# Nanobody design review: BppU N-terminal domain-containing protein

This site on the BppU N-terminal domain-containing protein poses a mixed chemical problem. A binder must satisfy the backbone hydrogen bonds of an exposed strand, cover the hydrophobic side chains beside it, and accommodate both acidic and basic groups nearby. All structures and binding outcomes here are computed, not measured.

Target sequence: MALKANITIDQGTTYSTSIDVTDDNGDPVDLTGYTGAAQLRKHYTSTNAHAFAVSIANAAGVVTLSMTANTTGNIVAGRYVYDCELTDPQGTVSRLIEGIVTVTPQVTR

Starting nanobody: QLQLVESGGGLVQAGGSMRLSCAASRNTIDDSMGWHRQAPGKQRELVAKIYKRLTLYADSVKGRFTISRDNTKNTVYLQMNSLKVEDTAVYYCAALDQDSSDDYWGQGTQVTVSS

Predicted starting complex, target first:
Amino acid sequence: MALKANITIDQGTTYSTSIDVTDDNGDPVDLTGYTGAAQLRKHYTSTNAHAFAVSIANAAGVVTLSMTANTTGNIVAGRYVYDCELTDPQGTVSRLIEGIVTVTPQVTR
Amino acid sequence: QLQLVESGGGLVQAGGSMRLSCAASRNTIDDSMGWHRQAPGKQRELVAKIYKRLTLYADSVKGRFTISRDNTKNTVYLQMNSLKVEDTAVYYCAALDQDSSDDYWGQGTQVTVSS
Repeated sequence: MALKANITIDQGTTYSTSIDVTDDNGDPVDLTGYTGAAQLRKHYTSTNAHAFAVSIANAAGVVTLSMTANTTGNIVAGRYVYDCELTDPQGTVSRLIEGIVTVTPQVTR
Repeated sequence: QLQLVESGGGLVQAGGSMRLSCAASRNTIDDSMGWHRQAPGKQRELVAKIYKRLTLYADSVKGRFTISRDNTKNTVYLQMNSLKVEDTAVYYCAALDQDSSDDYWGQGTQVTVSS
């Protein structure tokens, strides 16, 4: 099941976070052939979304979600829902992380 | 109802190591467990989270801090290595109930890193 984590993004700042995936032995899972997608939306049914960049360090089993300062600066401050989905080489989709994003308002513009 | 009690904080020299513990009043295997910190005058920030085989770290601590848990003791740990003055903060243990989305917080433990 997905990791639930509530995160804060400061509007207009660069954001990055990484998730380590390990197997039952505690060794990194090889994520070769995986792809990922991650978005935040005001509500699950909202048509407007802001995408995270998703990068995968295959042999290290690390998935990184990031947003540029320009992207975070264009998100209206408030509370959002988000998730990240991984697709394995066979096309099976699973959810890696999910939760609430709070985007805090910026003063400097 | 979940109670969290942090311990292990104190004064440590820069470059040093410290291990924080968080004892939970019940089994937390189905909770997302984590550590947050708040330095004076700053907002509380996420430091690390663990849920089953998944761990998450803030960029500022990646490679230096390790979150772990011992399910037999209902305890979550934060091993902090290569400590810097900017790591000085009150560290809070937190749990997010996967079912109810309620947050539970400890009282916090002070970590002070001297140069």

Numbering runs sequentially along each chain, not by an antibody scheme. Every swap is in the nanobody, and each variant is compared with its parent, the best design up to that point.

1. Tyr51→Leu/Leu54→Tyr exchanges two CDR2 side chains. Tyr51 lies against target Met1, Ala2 and Leu3, and Leu54 against target Leu3, Ile19, Val21 and Leu96. The variant comes out far behind in the prediction, with no reliable binding pose. A ring at 54 may crowd the hydrophobic patch, though either swap could be responsible.

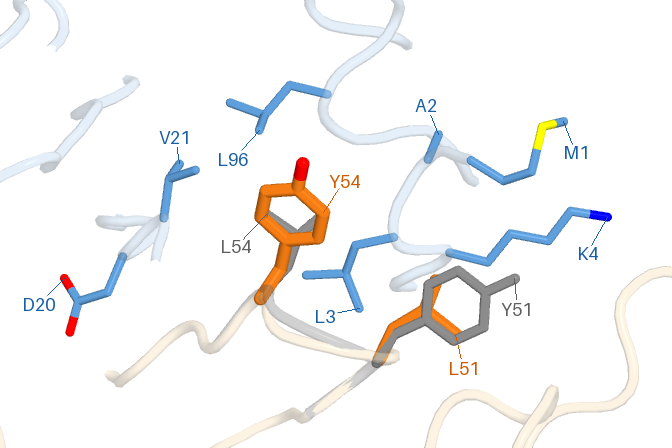
Tyr51→Leu/Leu54→Tyr is overlaid on the parent's pose near target Met1, Leu3 and Val21, with old side chains gray, new ones orange and target residues blue. Throughout, dashed lines are the polar contacts of just the one model drawn; the text goes by what most predictions agree on, which may be fewer bonds.

2. Ser32→Trp/Lys49→Ile replaces a CDR1 serine that hydrogen-bonds to the target's Lys4 backbone and a CDR2 lysine touching target Ala5. In the prediction, the pair falls far behind. No dependable complex forms, perhaps because tryptophan cannot fit where serine approaches the backbone.

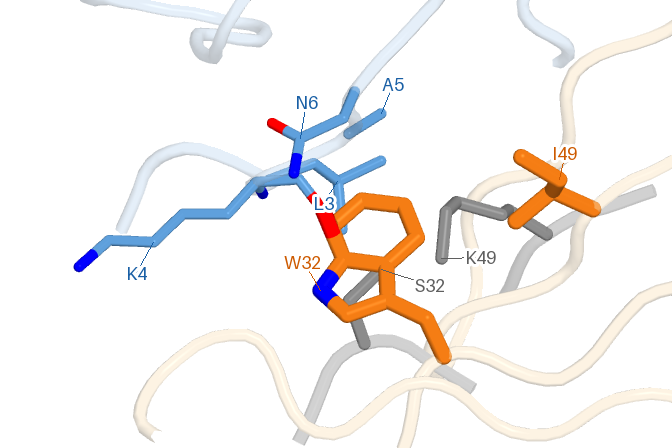
Ser32→Trp/Lys49→Ile is shown beside target Lys4 and Ala5.

3. Arg53→His/Thr55→Lys alters CDR2 residues whose backbones pair with target Thr22 and Asp20, respectively. Arg53 also touches target Asp23 and forms a salt bridge with Asp24. This variant comes out ahead and becomes the parent. The backbone pairing survives, His53 hydrogen-bonds to target Asp24, and binder Tyr57 gains contact with target Asp20. The strands may sit together better, but neither swap can be credited alone.

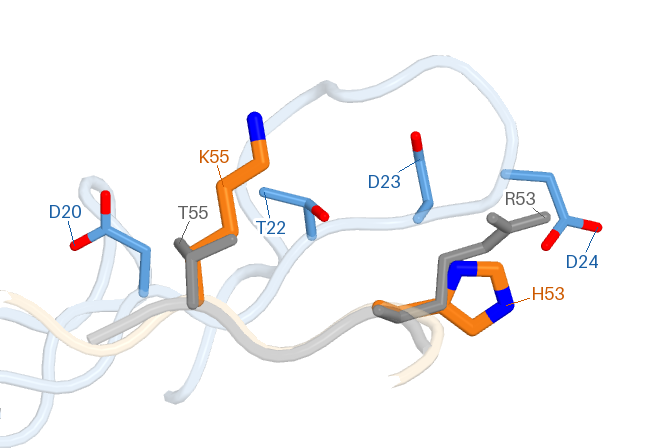
Arg53→His/Thr55→Lys appears with target Asp20, Thr22 and Asp24.

4. Leu54→His changes the residue facing target Leu3, Ile19, Val21 and Leu96. The prediction puts it far behind, without a trustworthy pose. A rigid, polar ring probably suits this aliphatic patch poorly.

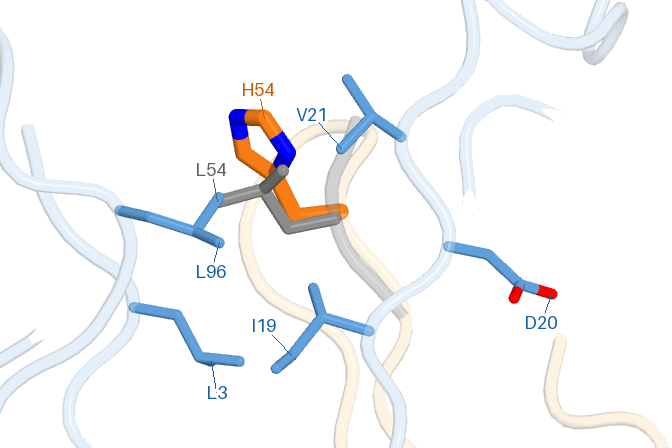
Leu54→His is overlaid on the parent's pose near target Leu3, Ile19 and Val21.

5. Ser101→Tyr enlarges a CDR3 residue that has no steady target contact. It comes out ahead in the prediction and is kept. Tyr101 rests against target Lys4, Gly99 and Ile100, and hydrogen-bonds to Glu98 and, through its backbone, Asn6. Binder Leu96 also reaches target Asn6. The ring likely extends the interface to a surface beyond serine's reach.

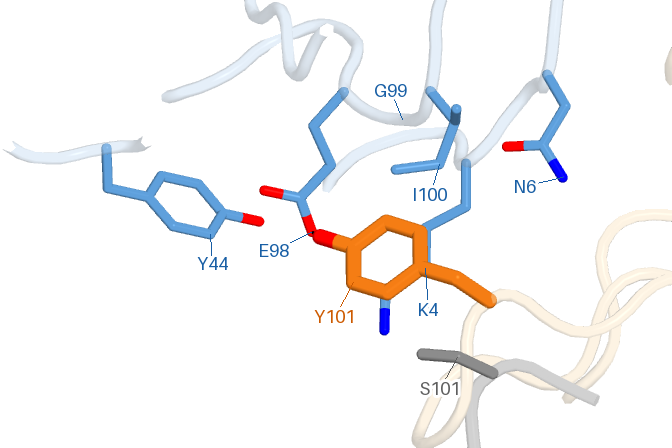
Ser101→Tyr is shown near target Lys4, Glu98 and Ile100, with the old binder laid onto the new pose.

6. Leu54→Arg puts a charge where leucine meets target Leu3, Ile19, Val21 and Leu96. The variant lands far behind and cannot be placed with confidence. The broad guanidinium group may be hard to accommodate against these nonpolar side chains.

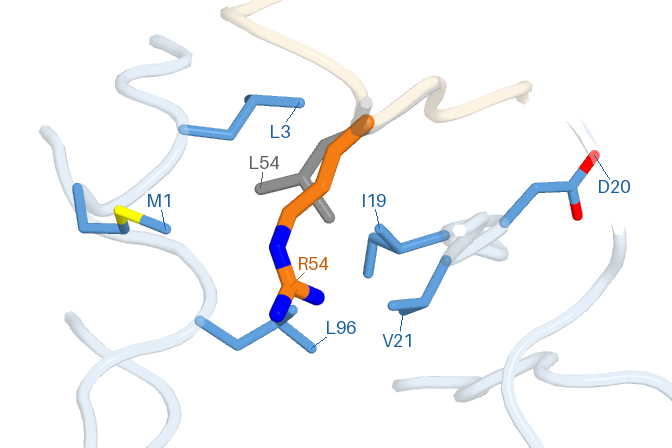
Leu54→Arg is overlaid on the parent's pose near target Leu3, Val21 and Leu96.

7. Lys55→Arg/Leu56→Ile changes a residue paired with the target's Asp20 backbone and another touching target Leu3 and Ile19. Together they come out far behind in the prediction. No reliable pose remains. Isoleucine's branching next to the backbone might disturb the strand pairing, although its effect is not isolated.

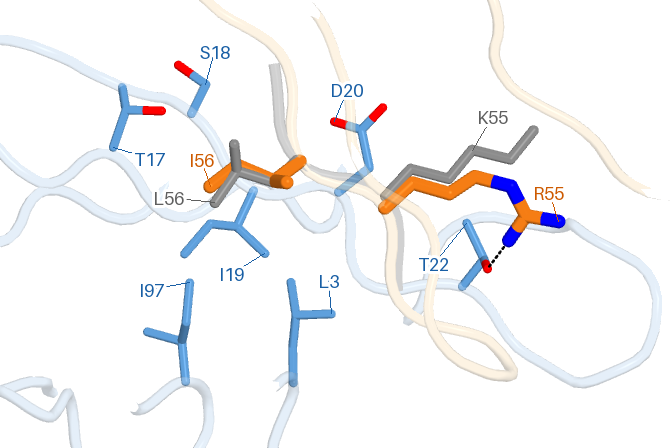
Lys55→Arg/Leu56→Ile appears beside target Leu3, Ile19 and Asp20.

8. Leu96→Asn changes a binder CDR3 residue that touches target Lys4 and Asn6. It comes out far ahead in the prediction and carries forward. Asn96 keeps only the Lys4 contact, while binder Ser32 now leans on that lysine and the binder's Asp97 backbone hydrogen-bonds to it. Binder Lys49 and Gln98 lose their packing against target Ala5 and Lys4, respectively. A smaller, polar residue may let the loop settle better around this polar stretch.

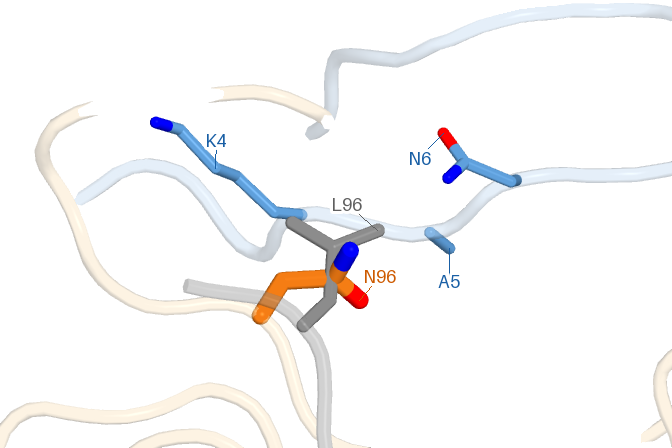
Leu96→Asn is shown with target Lys4, Ala5 and Asn6.

9. Leu56→Ile/Asn96→Gln alters the leucine against target Leu3 and Ile19 and the asparagine against target Lys4. The result is far behind the parent, with no credible pose. Sharing Ile56 with variant 7 casts suspicion on that swap, but the longer amide could also contribute.

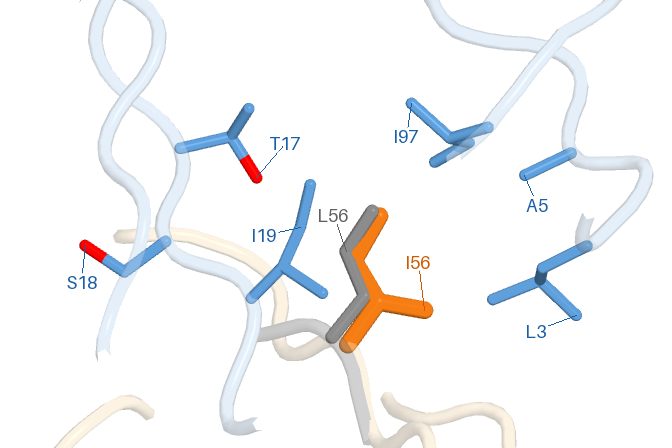
Leu56→Ile is shown near target Leu3, Thr17 and Ile19.

10. Lys49→Asp/Tyr51→Met/Tyr57→Asp spans CDR2. In the parent, Lys49 touches target Leu3, Tyr51 covers target Met1 through Leu3, and the Tyr57 backbone bonds to target Thr17 and Ser18. The prediction places this variant far behind. Asp49 touches target Leu3 and Ala5, Met51 loses target Ala2, and Asp57 keeps the Ser18 bond but sits near target Asp20. Charge repulsion and reduced packing by binder Leu54, Leu56 and Tyr101 are plausible causes.

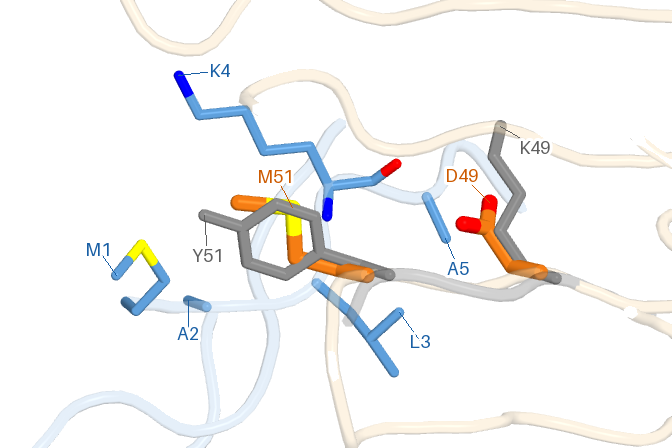
Lys49→Asp/Tyr51→Met appears along target Met1 through Ala5.

11. Tyr51→Lys/Leu54→Lys/Asp97→Glu replaces the tyrosine over target Met1 through Leu3, the leucine on the hydrophobic patch, and the aspartate whose backbone bonds to target Lys4. The combination comes out ahead and is the new parent. Lys51 touches target Met1 and Leu3 and bonds to the Ala2 backbone, Lys54 touches target Leu3 and Leu96 and bonds to the Met1 backbone, and Glu97 only grazes target Lys4. Lysine's slender, flexible chain may preserve packing while its amine reaches a backbone carbonyl. That could distinguish it from tyrosine, histidine and arginine at 54, though the accompanying swaps may matter too.

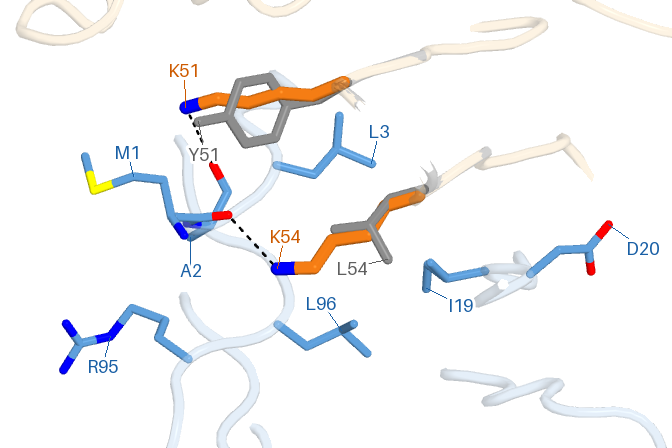
Tyr51→Lys/Leu54→Lys is shown with target Met1, Ala2, Leu3 and Leu96.

12. Lys51→Val/Leu56→Phe/Tyr57→Phe changes the lysine on target Met1 through Leu3, the leucine on target Ile19, and the tyrosine bonded to target Thr17 and Ser18. This set falls far behind in the prediction. Val51 retains only Leu3, Phe56 shifts to target Leu3, Thr17 and Ile97, and Phe57 keeps its backbone bonds. Binder Asp59 and Lys62 lose hydrogen bonds to target Ser16 and Ser18, suggesting a looser fit along the strand as well as at the N-terminus.

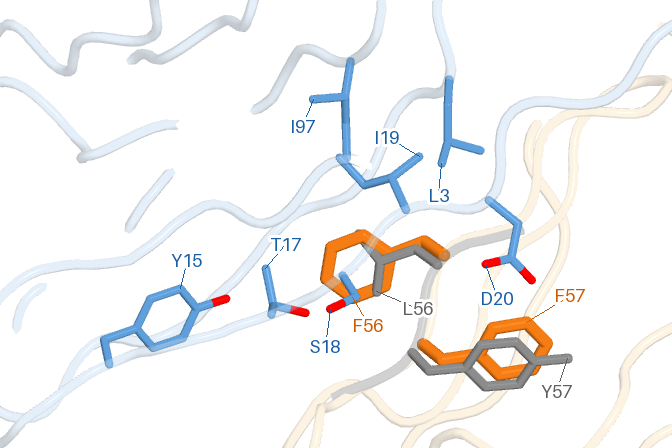
Leu56→Phe/Tyr57→Phe appears near target Thr17, Ser18, Ile19 and Ile97.

13. Ile50→Glu/His53→Trp/Glu97→Asp involves two marginal contacts, Ile50 with target Leu3 and Glu97 with target Lys4, plus the histidine that hydrogen-bonds along target Thr22 through Asp24. The variant comes out behind. Trp53 keeps only the backbone pairing with Thr22, while Asp97 regains its backbone bond to Lys4. Losing histidine's polar contacts is a likely cost.

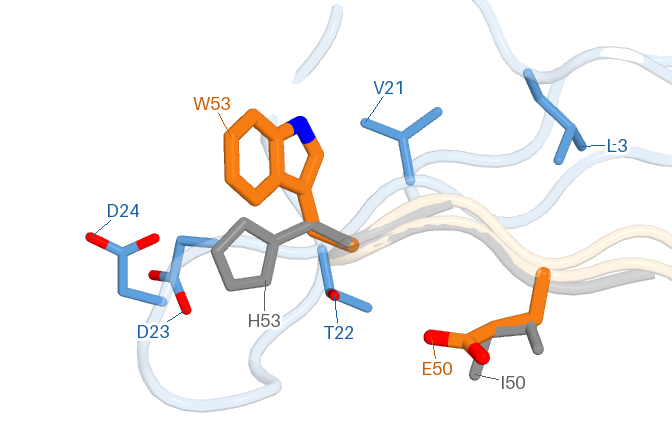
Ile50→Glu/His53→Trp is shown with target Leu3, Thr22 and Asp24.

14. Ile50→Trp/His53→Asn/Lys55→Ile replaces residues that respectively brush target Leu3, engage Thr22 through Asp24, and pair with Asp20. In the prediction it ends far behind. The pose is too uncertain for contacts to explain why.

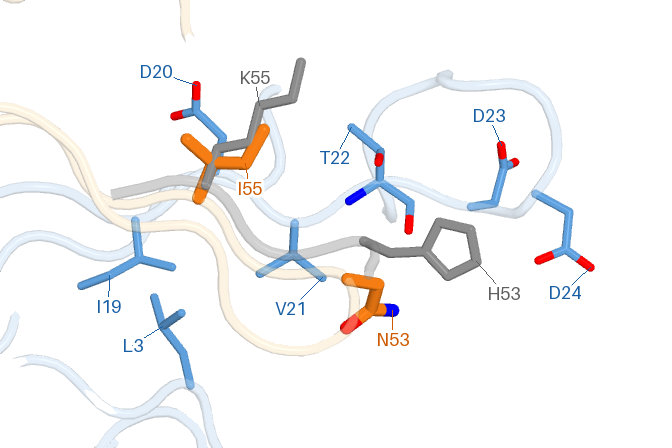
His53→Asn/Lys55→Ile is overlaid on the parent's pose along target Asp20 through Asp24.

15. Lys51→Tyr/His53→Arg/Leu56→Glu changes the partners of the target's N-terminus, Thr22 through Asp24, and Ile19, respectively. It comes out far behind, lacking a dependable pose. Tyr51 and Arg53 both fit in the starting model, so suspicion falls on placing a carboxylate against Ile19.

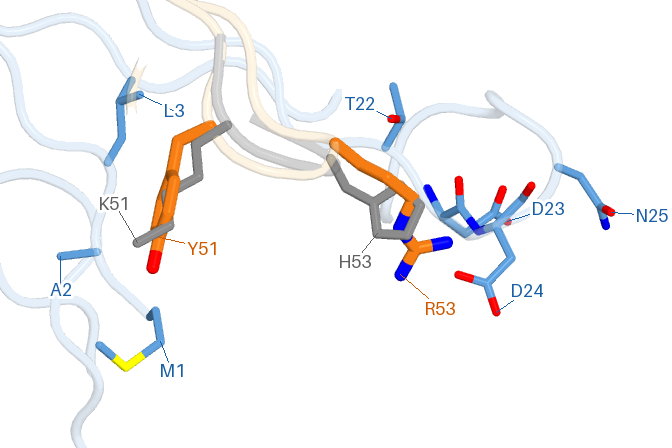
Lys51→Tyr/His53→Arg is overlaid on the parent's pose near target Met1, Leu3 and Asp24.

16. His53→Arg/Ser100→Asp alters the histidine along target Thr22 through Asp24 and a CDR3 serine that skims target Lys4. The prediction leaves this pair far behind. Arg53 forms a salt bridge with target Asp24 but lacks the hydrogen bond to the Asp23 backbone, Asp100 stays peripheral, and binder Asp59 loses its pairing with target Ser16. As in variant 3, histidine's fit may matter more than arginine's charge, though the swap is again not isolated.

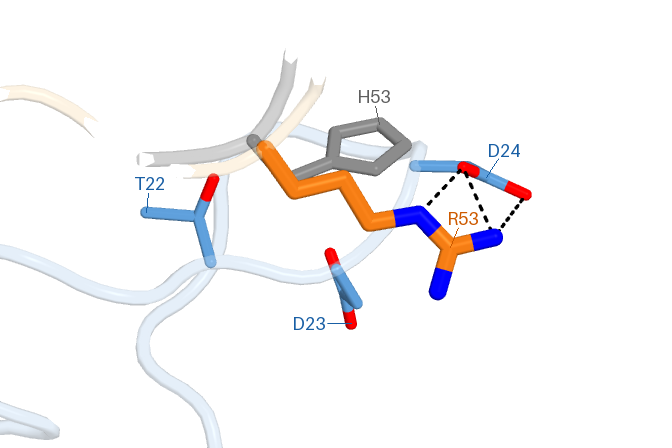
His53→Arg appears beside target Thr22, Asp23 and Asp24.

The best design overall is variant 11, far ahead of the start in the prediction and with a confidently modelled interface. It carries Tyr51→Lys/Arg53→His/Leu54→Lys/Thr55→Lys/Leu96→Asn/Asp97→Glu/Ser101→Tyr.

Final nanobody: QLQLVESGGGLVQAGGSMRLSCAASRNTIDDSMGWHRQAPGKQRELVAKIKKHKKLYADSVKGRFTISRDNTKNTVYLQMNSLKVEDTAVYYCAANEQDSYDDYWGQGTQVTVSS

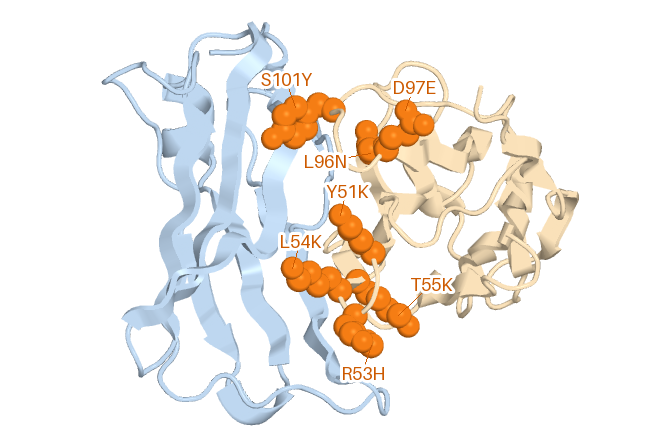
The final complex is shown with the target pale blue, the binder pale orange and side chains that differ from the start as orange spheres.

The predictions favor a binder whose backbone at 53, 55, 57 and 59 pairs with target Thr22, Asp20, Ser18 and Ser16, supported by a salt bridge from binder Lys62 to target Asp20. Along this strand they favor histidine at 53 for hydrogen bonds to target Asp23 and Asp24, and leucine at 56 against target Ile19. Lysines at 51 and 54, introduced together, combine packing on target Leu3 with bonds to the N-terminal backbone. Around target Lys4, the preferred binder residues are a small serine at 32, a compact, polar asparagine at 96, and a tyrosine at 101 that reaches target Glu98. The last two are supported by single swaps.

The clearest things to avoid are histidine and arginine at binder position 54. Combined swaps also argue, less directly, against bulk at 32, tryptophan or arginine at 53, isoleucine, phenylalanine or glutamate at 56, and an acid at 57 beside target Asp20.